Mutational series of an antibody Fv against a DUF4286 family protein

The site considered here, on a DUF4286 family protein from Flavobacteriales, is chemically mixed. Along a helical stretch and a nearby strand, nonpolar side chains lie among amides and charged groups, so a binder must cover the former without leaving the latter short of water or hydrogen-bond partners. All structures and effects on binding described here come from a structure prediction model, not from laboratory tests.

Target sequence: MISTMIIYNVTVSVDKSIVNDWLKWMRNDHVPEIISTKIFNKAQINRLITENDSGHTFAVSYSCKSMKDLHNYQVNYAPLLQQKHFKKFGDKAVAFRTIMEVIDIF

Starting Fv: VH: EVQLVQSGAEVKKPGSSVKVSCKASGGTFIDGSISWVRQAPGQGLEWMGAIFLGGDVTNYAQKFQGRVTITADESTSTAYMELSSLRSEDTAVYYCARIEFDLPYFAYWGQGTLVTVSS VL: NFMLTQPHSVSESPGKTVTISCTRSSGSIEYYLVQWYQQRPGSAPTTVIYENDERPSGVPDRFSGSIDSSSNSASLTISGLKTEDEADYYCQSAELPKRHTIFGGGTKLTVL

Predicted structure:
Amino acid sequence: MISTMIIYNVTVSVDKSIVNDWLKWMRNDHVPEIISTKIFNKAQINRLITENDSGHTFAVSYSCKSMKDLHNYQVNYAPLLQQKHFKKFGDKAVAFRTIMEVIDIF
Amino acid sequence: EVQLVQSGAEVKKPGSSVKVSCKASGGTFIDGSISWVRQAPGQGLEWMGAIFLGGDVTNYAQKFQGRVTITADESTSTAYMELSSLRSEDTAVYYCARIEFDLPYFAYWGQGTLVTVSS
Amino acid sequence: NFMLTQPHSVSESPGKTVTISCTRSSGSIEYYLVQWYQQRPGSAPTTVIYENDERPSGVPDRFSGSIDSSSNSASLTISGLKTEDEADYYCQSAELPKRHTIFGGGTKLTVL
């Protein structure tokens, strides 16, 4: 059951000067647009709590049912959506992407 | 039905550049991506890179980073691949191949363009 | 990067069944969906299998695909071999999330 869930996680290091603009855009525009693809059934924005203050770092997690769905997202949607993010924030919001399988939920 | 028609064969000298075109007809040009795949004589298929047509977003294989430039012109429904600093190992048939938005594989291939690099 | 390893050649008689293997060098094959392409001499490749086991419209059901997690490999199986099946066959997969495409080395199928 839970072995059919994949998490696409985008960790974003955001320059302090643009964090509020970035969060506003993520909440109102970017995350809703990603959800509108109907690939992901859930999205969650988490701030990393760390002693290293190199800027604000967030984990944006998108949940989908399968690697087949994630492949579809990567091929058909990700290039344009990632370009929108880069055009707006450039090197002031740097993303690192990981793919995870949900093994268990308690 | 999408058709991909490529420019004709080219003979080039080492150190020069080649630019191959790939004109799409049918379908909606902006939906999907164009990849460039080459095949040296007697060898297998080698992916060089791709352009996502809706936003001119490029993605290049590491081997070709710095030598390959992939572009597209929406007004003419044409994608281009330019390979610079040519050497004899670049002698190959160059294919364009397209993923449609609803087709998660290389559904359409051009006829191929032979590029020969010789002195 | 990863590699996809295929046998260089396989041969079989008309009417028989052949299986072409494709082994992924790193990363589990079940996460990175496999496509298969047929290339006849002098022609561009065409798709015979996508997403491990799906057939595009117009591809005969004697072409089938599968994966095996324990050997980290994919297989293309062609039953009821016909002389027109004589071609080169390439598997293909991607590296995600980078979207880098990798082809296998190719397998020449001879129908004797």

Numbering is sequential along each chain, and binder residues are labelled heavy or light. Each variant is compared with the baseline, the best design up to that point.

(1) Heavy p.Phe52Lys replaces an aromatic ring in CDR-H2 with a flexible cation. The starting design cannot be placed reliably on the target, so the ring's partners are unknown. This variant is predicted to be a weaker binder than the baseline and is set aside. Its placement is also uncertain, leaving no contacts to explain the result.

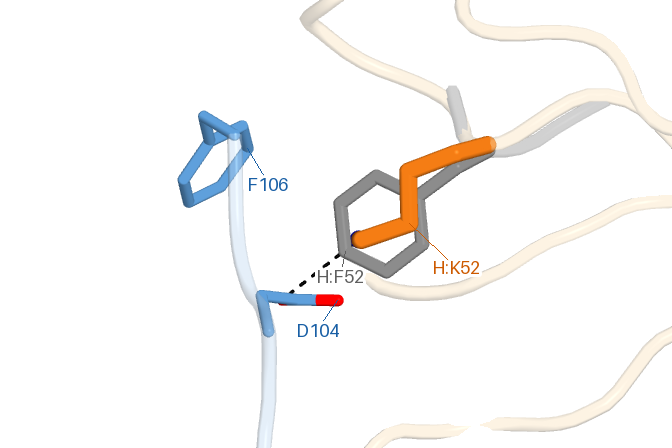
Heavy p.Phe52Lys near target Asp104 and Phe106, with the old binder laid onto the new pose (old side chain gray, new orange, target residues blue). Only one of the repeated predictions is pictured each time, with dashes for its possible hydrogen bonds; some don't hold up in repeat predictions, and the text doesn't count them.

(2) Light p.Leu33Asp puts a carboxylate in CDR-L1, in place of a leucine whose contacts are likewise undefined. This form is expected to grip the target less tightly, and leucine stays. No dependable pose emerges, so a preference for a nonpolar residue here is only a conjecture.

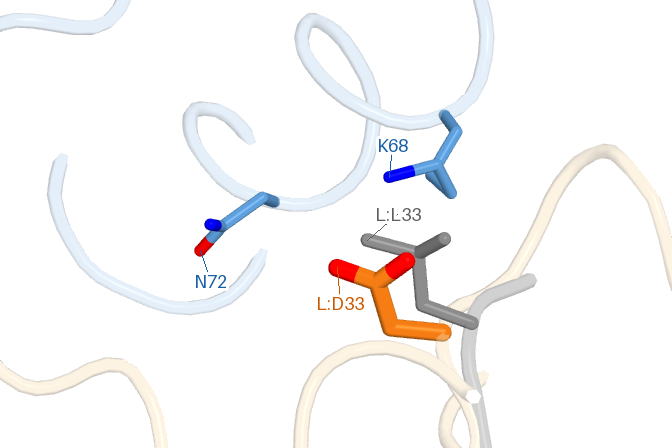
Light p.Leu33Asp near target Lys68 and Asn72, with the old binder laid onto the new pose.

(3) Heavy p.Asp102Gly removes an acidic CDR-H3 side chain with no assignable partner. Predicted affinity rises, and the variant becomes the baseline. The complex now has a well-defined pose, in which the glycine backbone hydrogen-bonds to target Asn76. Glycine probably gives the loop the room or flexibility to bring its main chain against the helix.

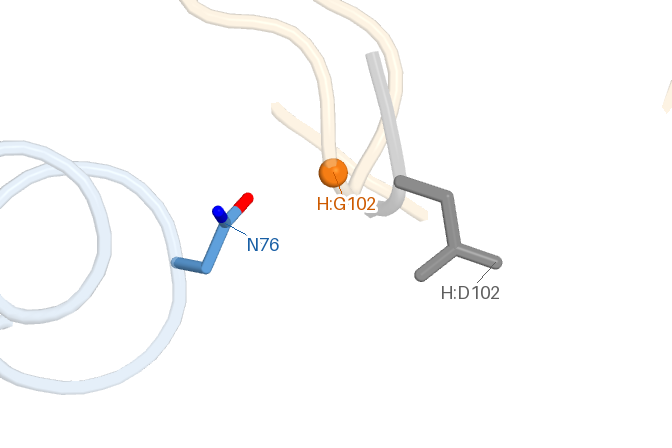
Heavy p.Asp102Gly with target Asn76.

(4) Heavy p.Pro104Met replaces a CDR-H3 proline that has no consistent contact with the target. The variant is modelled as a far stronger binder and is carried forward. Methionine rests against target His71, Asn72 and Val75, while light Glu51 loses its packing against target Lys68. The longer nonpolar side chain plausibly covers surface that proline cannot reach, and a freer backbone may also help.

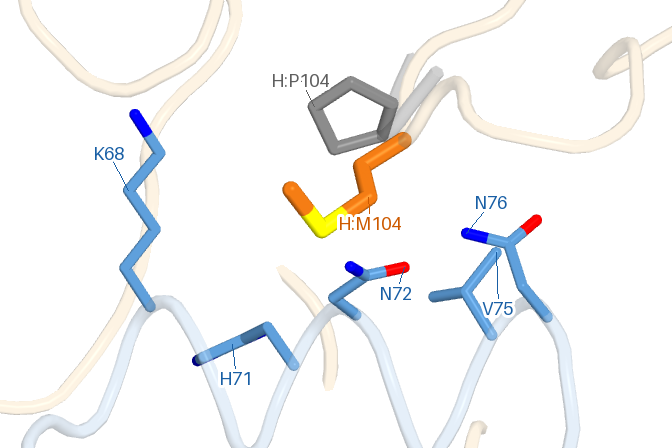
Heavy p.Pro104Met with target Lys68, His71, Asn72, Val75 and Asn76.

(5) Light p.Leu33Thr substitutes a small, hydroxyl-bearing residue for the leucine, which now lies against target His71. This form is predicted to grip far less tightly and is dropped. Threonine still touches that histidine and adds a hydrogen bond to it. The bond apparently cannot make up for leucine's nonpolar bulk, a reading consistent with the aspartate variant.

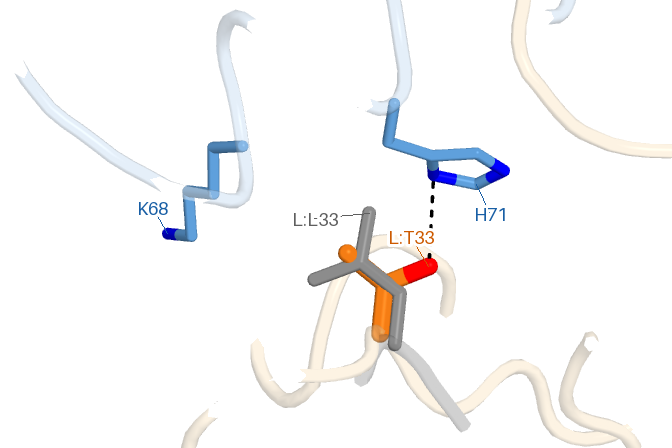
Light p.Leu33Thr with target Lys68 and His71.

(6) Heavy p.Glu100Val alters a CDR-H3 glutamate that only grazes target Asn76. Computed affinity falls steeply, and glutamate is retained. The variant no longer settles into a reliable pose. So marginal a contact does not explain the loss, which may instead reflect a change in loop shape.

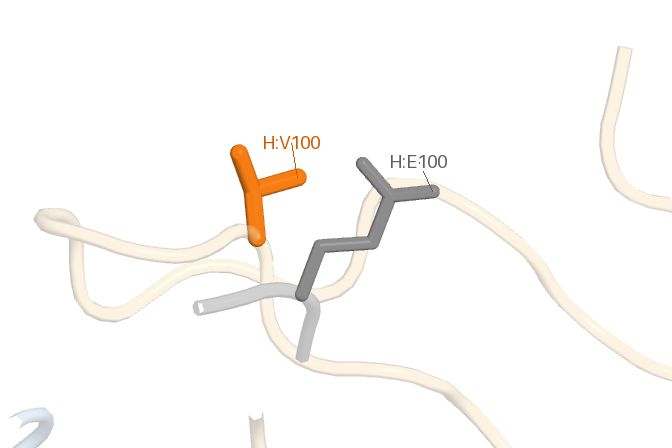
Heavy p.Glu100Val, with no target residue close enough to be drawn.

(7) Light p.Leu96Tyr enlarges a CDR-L3 residue that sits against target His71 and Gln74. The variant is predicted to be a weaker binder, and the baseline stands. Tyrosine keeps both contacts, hydrogen-bonds to the histidine and reaches target Ile99, while light Glu54 gains a salt bridge with target Lys68. Light Pro97, however, loses contact with target Ile99, suggesting that the ring displaces its neighbour at a cost the new polar bonds do not repay.

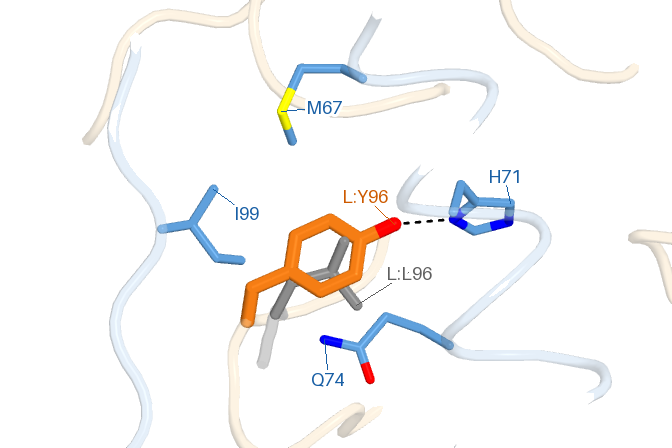
Light p.Leu96Tyr with target Met67, His71, Gln74 and Ile99.

(8) Heavy p.Val57Ile is combined with light p.Tyr31Asp, p.Tyr32Trp and p.Leu33Val. In the baseline, heavy Val57 of CDR-H2 contacts target Pro79 and Gln83. In CDR-L1, light Tyr31 lies against target Met67 and Glu101 and hydrogen-bonds to the latter, while light Tyr32 and Leu33 meet target His71. This form is expected to grip far less tightly, and none of its mutations is kept. It has no trustworthy pose. An aspartate facing target Glu101 could be repelled, but the four effects cannot be separated.

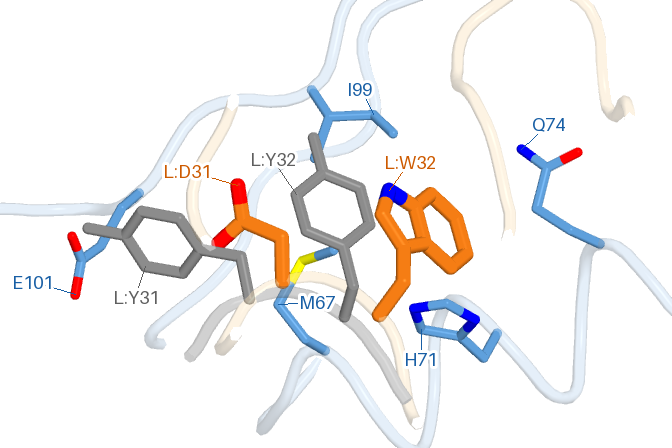
Light p.Tyr31Asp and p.Tyr32Trp, with the variant laid onto the earlier pose, near target Met67, His71, Gln74, Ile99 and Glu101.

(9) Light p.Pro97Ile changes a CDR-L3 proline that contacts Arg97 and Ile99 on the target strand. Predicted affinity rises sharply, giving a new baseline. Isoleucine keeps the same partners, but adjacent light Leu96 gains packing against target Ile99 and a backbone hydrogen bond to target Gln74, which loses its bond to light Arg99. Replacing the rigid proline probably lets the loop seat itself more closely.

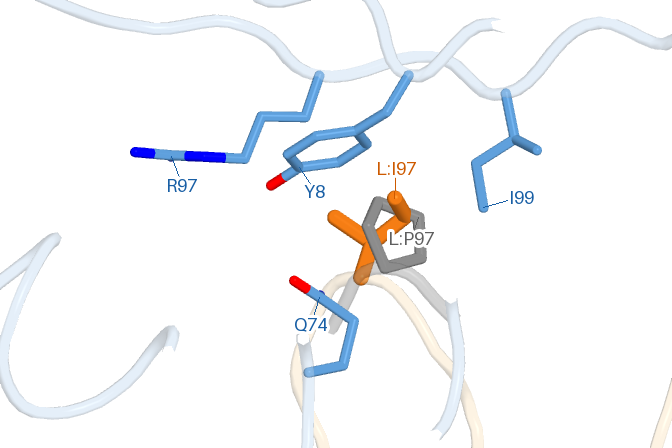
Light p.Pro97Ile with target Tyr8, Gln74, Arg97 and Ile99.

(10) Light p.Tyr31Trp enlarges the ring that lies against target Met67 and Glu101 and hydrogen-bonds to the glutamate. In predicted binding the variant is about equal to the baseline, which is retained. Tryptophan touches both residues without the hydrogen bond, and light Tyr32 loses contact with target His71. Either these interactions are worth little or the broader ring compensates for them.

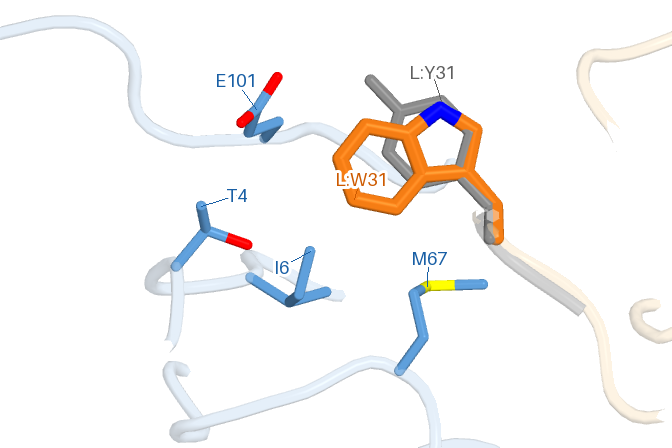
Light p.Tyr31Trp with target Thr4, Ile6, Met67 and Glu101.

(11) Heavy p.Phe101Thr removes a CDR-H3 ring that rests on target Asn76 and Tyr77. This form is modelled to grip about as tightly, and the baseline is unchanged. Threonine merely brushes the asparagine, and heavy Leu103 loses its backbone hydrogen bond to that residue. The ring appears to contribute less than its contacts suggest.

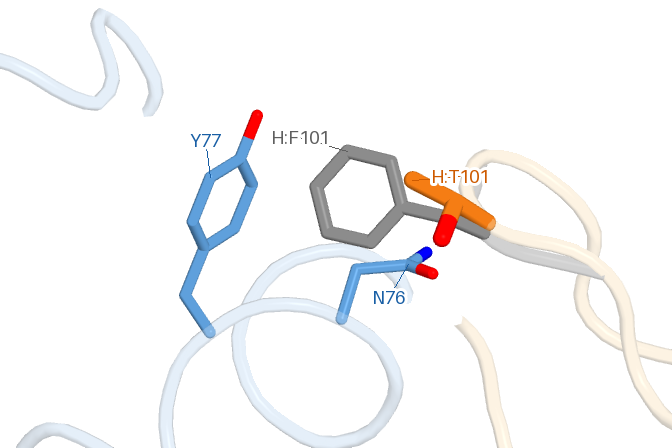
Heavy p.Phe101Thr with target Asn76 and Tyr77.

(12) Light p.Arg99Gln neutralizes a CDR-L3 residue that runs along target Gln74, Ala78 and Pro79 and hydrogen-bonds to target Gln82. Computed affinity holds roughly steady, and arginine stays. Glutamine preserves all but the alanine contact, so the charge seems dispensable. Elsewhere, heavy Val57 and Ile99 gain contacts with target Leu80 and Val75, respectively, while heavy Phe52 leaves target Asn76 and heavy Gly55 loses its backbone bond to target Gln83.

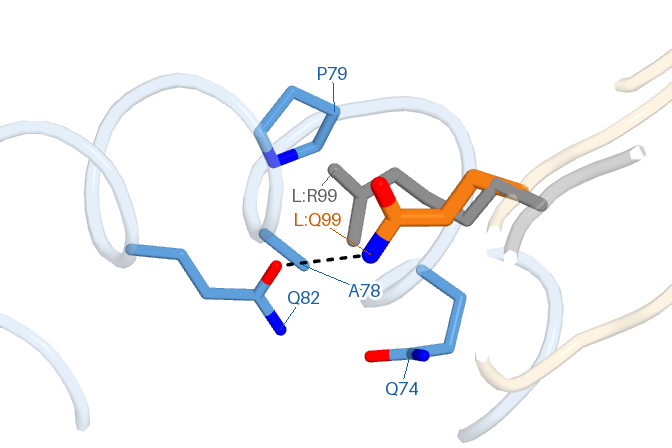
Light p.Arg99Gln with target Gln74, Ala78, Pro79 and Gln82.

(13) Light p.Tyr31Phe deletes the hydroxyl from the tyrosine that touches target Met67 and hydrogen-bonds to target Glu101. Predicted binding is essentially that of the baseline, so tyrosine remains. Phenylalanine contacts both residues without the bond. Together with the tryptophan variant, this suggests that ring packing is sufficient here.

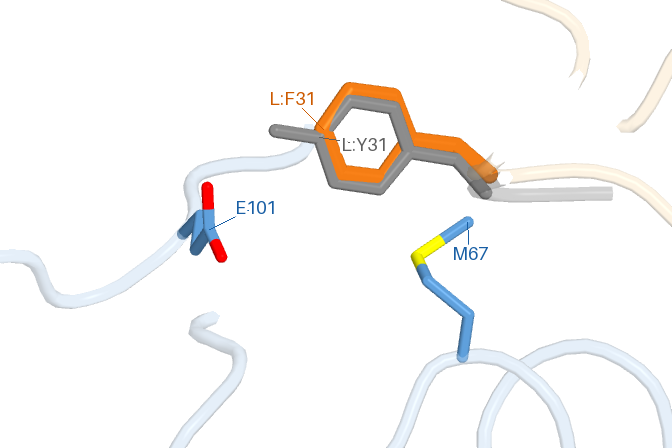
Light p.Tyr31Phe with target Met67 and Glu101.

(14) Heavy p.Gly102Gln adds a neutral polar side chain where the backbone hydrogen-bonds to target Asn76. This form is expected to grip less tightly and is not kept. The backbone bond survives and glutamine adds another to target Tyr77, so the contacts alone do not account for the decline. Since aspartate also ranks below glycine, the loop may need a conformation that side chains strain.

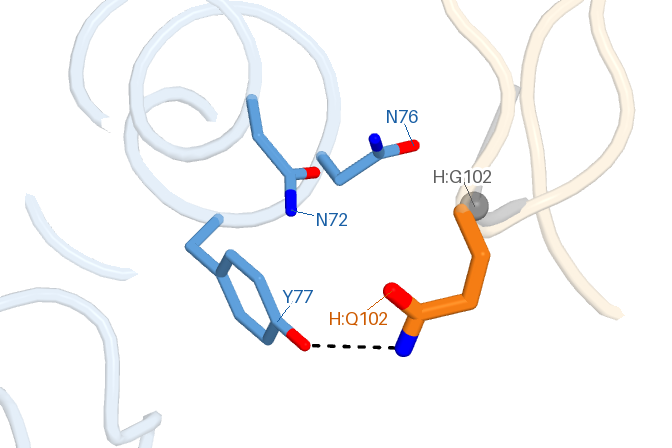
Heavy p.Gly102Gln with target Asn72, Asn76 and Tyr77.

(15) Heavy p.Gly55Lys, p.Glu100Tyr, p.Phe101Gln and p.Met104Trp are introduced together. Beforehand, the CDR-H2 glycine bonds through its backbone to target Gln83, and the glutamate grazes target Asn76. The phenylalanine covers target Asn76 and Tyr77, and the methionine meets target His71, Asn72 and Val75. Predicted affinity falls steeply, and the set is discarded. Lysine touches target Leu80 but lacks the backbone bond, tyrosine and glutamine only skim target Asn76, and tryptophan keeps methionine's partners except target Val75. Heavy Phe52 and Leu103 also lose their interactions with target Asn76, as does light Tyr32 with target His71. Added bulk may unseat the loops, but no single mutation can be blamed.

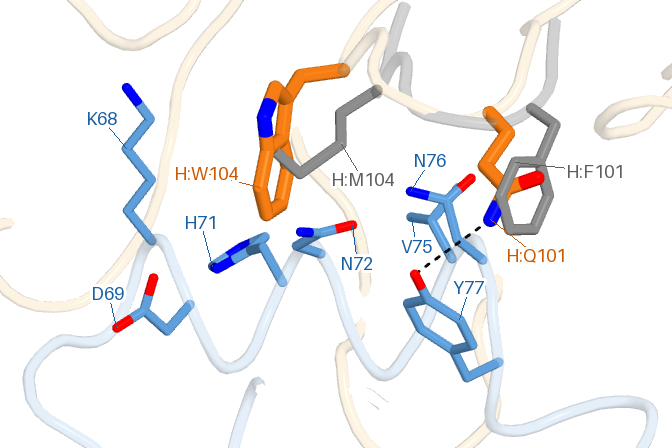
Heavy p.Met104Trp and p.Phe101Gln with target Lys68, Asp69, His71, Asn72, Val75, Asn76 and Tyr77.

(16) Heavy p.Gly54Ile, p.Met104Ile and p.Ala107Gln are combined with light p.Ala94Leu. Beforehand, the CDR-H2 glycine just reaches target Leu80, the methionine meets target His71, Asn72 and Val75, and neither CDR3 alanine has a lasting target contact. The variant is predicted to be a stronger binder and becomes the baseline. Heavy Ile54 lies against target Leu80, heavy Ile104 retains only target Val75, light Leu94 brushes that valine, and heavy Gln107 makes no persistent contact. Light Tyr32 gains packing against target Met67, as do light Leu33 and Glu51 against target Lys68. Better nonpolar coverage is a plausible cause, although the credit belongs to the set as a whole.

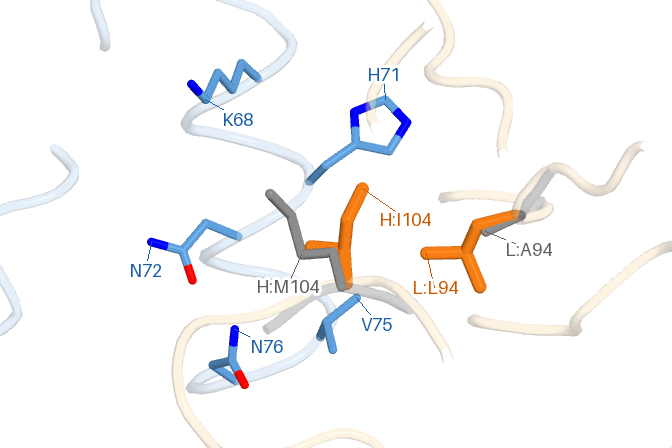
Heavy p.Met104Ile and light p.Ala94Leu with target Lys68, His71, Asn72, Val75 and Asn76.

(17) Heavy p.Phe101His puts a smaller, polar ring in place of the one resting on target Asn76 and Tyr77. This form is modelled to grip about as tightly, and phenylalanine is retained. Histidine keeps only the tyrosine contact. As with threonine, the position appears tolerant of reduced packing.

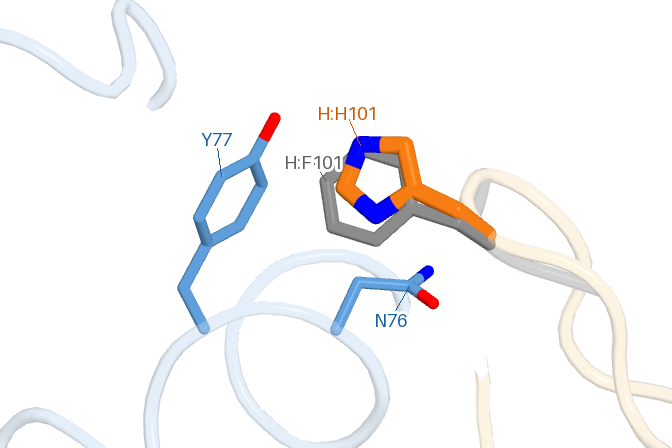
Heavy p.Phe101His with target Asn76 and Tyr77.

The best design overall is variant 16, which has a confidently modelled interface and is predicted to bind far more strongly than the starting Fv. Relative to that start, it carries heavy p.Gly54Ile, p.Asp102Gly, p.Pro104Ile and p.Ala107Gln, with light p.Ala94Leu and p.Pro97Ile.

Final Fv: VH: EVQLVQSGAEVKKPGSSVKVSCKASGGTFIDGSISWVRQAPGQGLEWMGAIFLIGDVTNYAQKFQGRVTITADESTSTAYMELSSLRSEDTAVYYCARIEFGLIYFQYWGQGTLVTVSS VL: NFMLTQPHSVSESPGKTVTISCTRSSGSIEYYLVQWYQQRPGSAPTTVIYENDERPSGVPDRFSGSIDSSSNSASLTISGLKTEDEADYYCQSLELIKRHTIFGGGTKLTVL

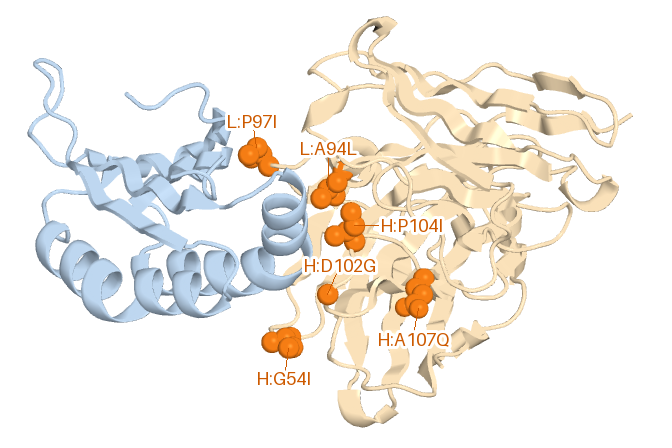
The final complex, with the target pale blue, the binder pale orange and side chains that differ from the start as orange spheres.

For this target, the predictions favor a CDR-H3 whose backbone, at heavy 102 and 103, hydrogen-bonds to target Asn76, with glycine at heavy 102 and methionine or isoleucine at heavy 104 against target Val75. They also favor aliphatic side chains on the light chain: leucine at 33 against target His71, leucine at 96 between helix and strand, and isoleucine at 97 against target Arg97 and Ile99. In the best design, heavy Phe52, Ile54, Gly55 and Val57 extend the interface over target Pro79, Leu80 and Gln83. There is latitude at light 31, which accepts each aromatic ring tried, at light 99, which accepts glutamine, and at heavy 101, which accepts threonine or histidine.

The predictions disfavor proline at heavy 104 or light 97, small polar residues at light 33, tyrosine at light 96, lysine at heavy 52, and aspartate or glutamine at heavy 102. They also favor keeping heavy Glu100 over valine, despite its slight contact. Across the series, nonpolar fit and backbone hydrogen bonds appear to serve predicted binding better than added polar side chains do.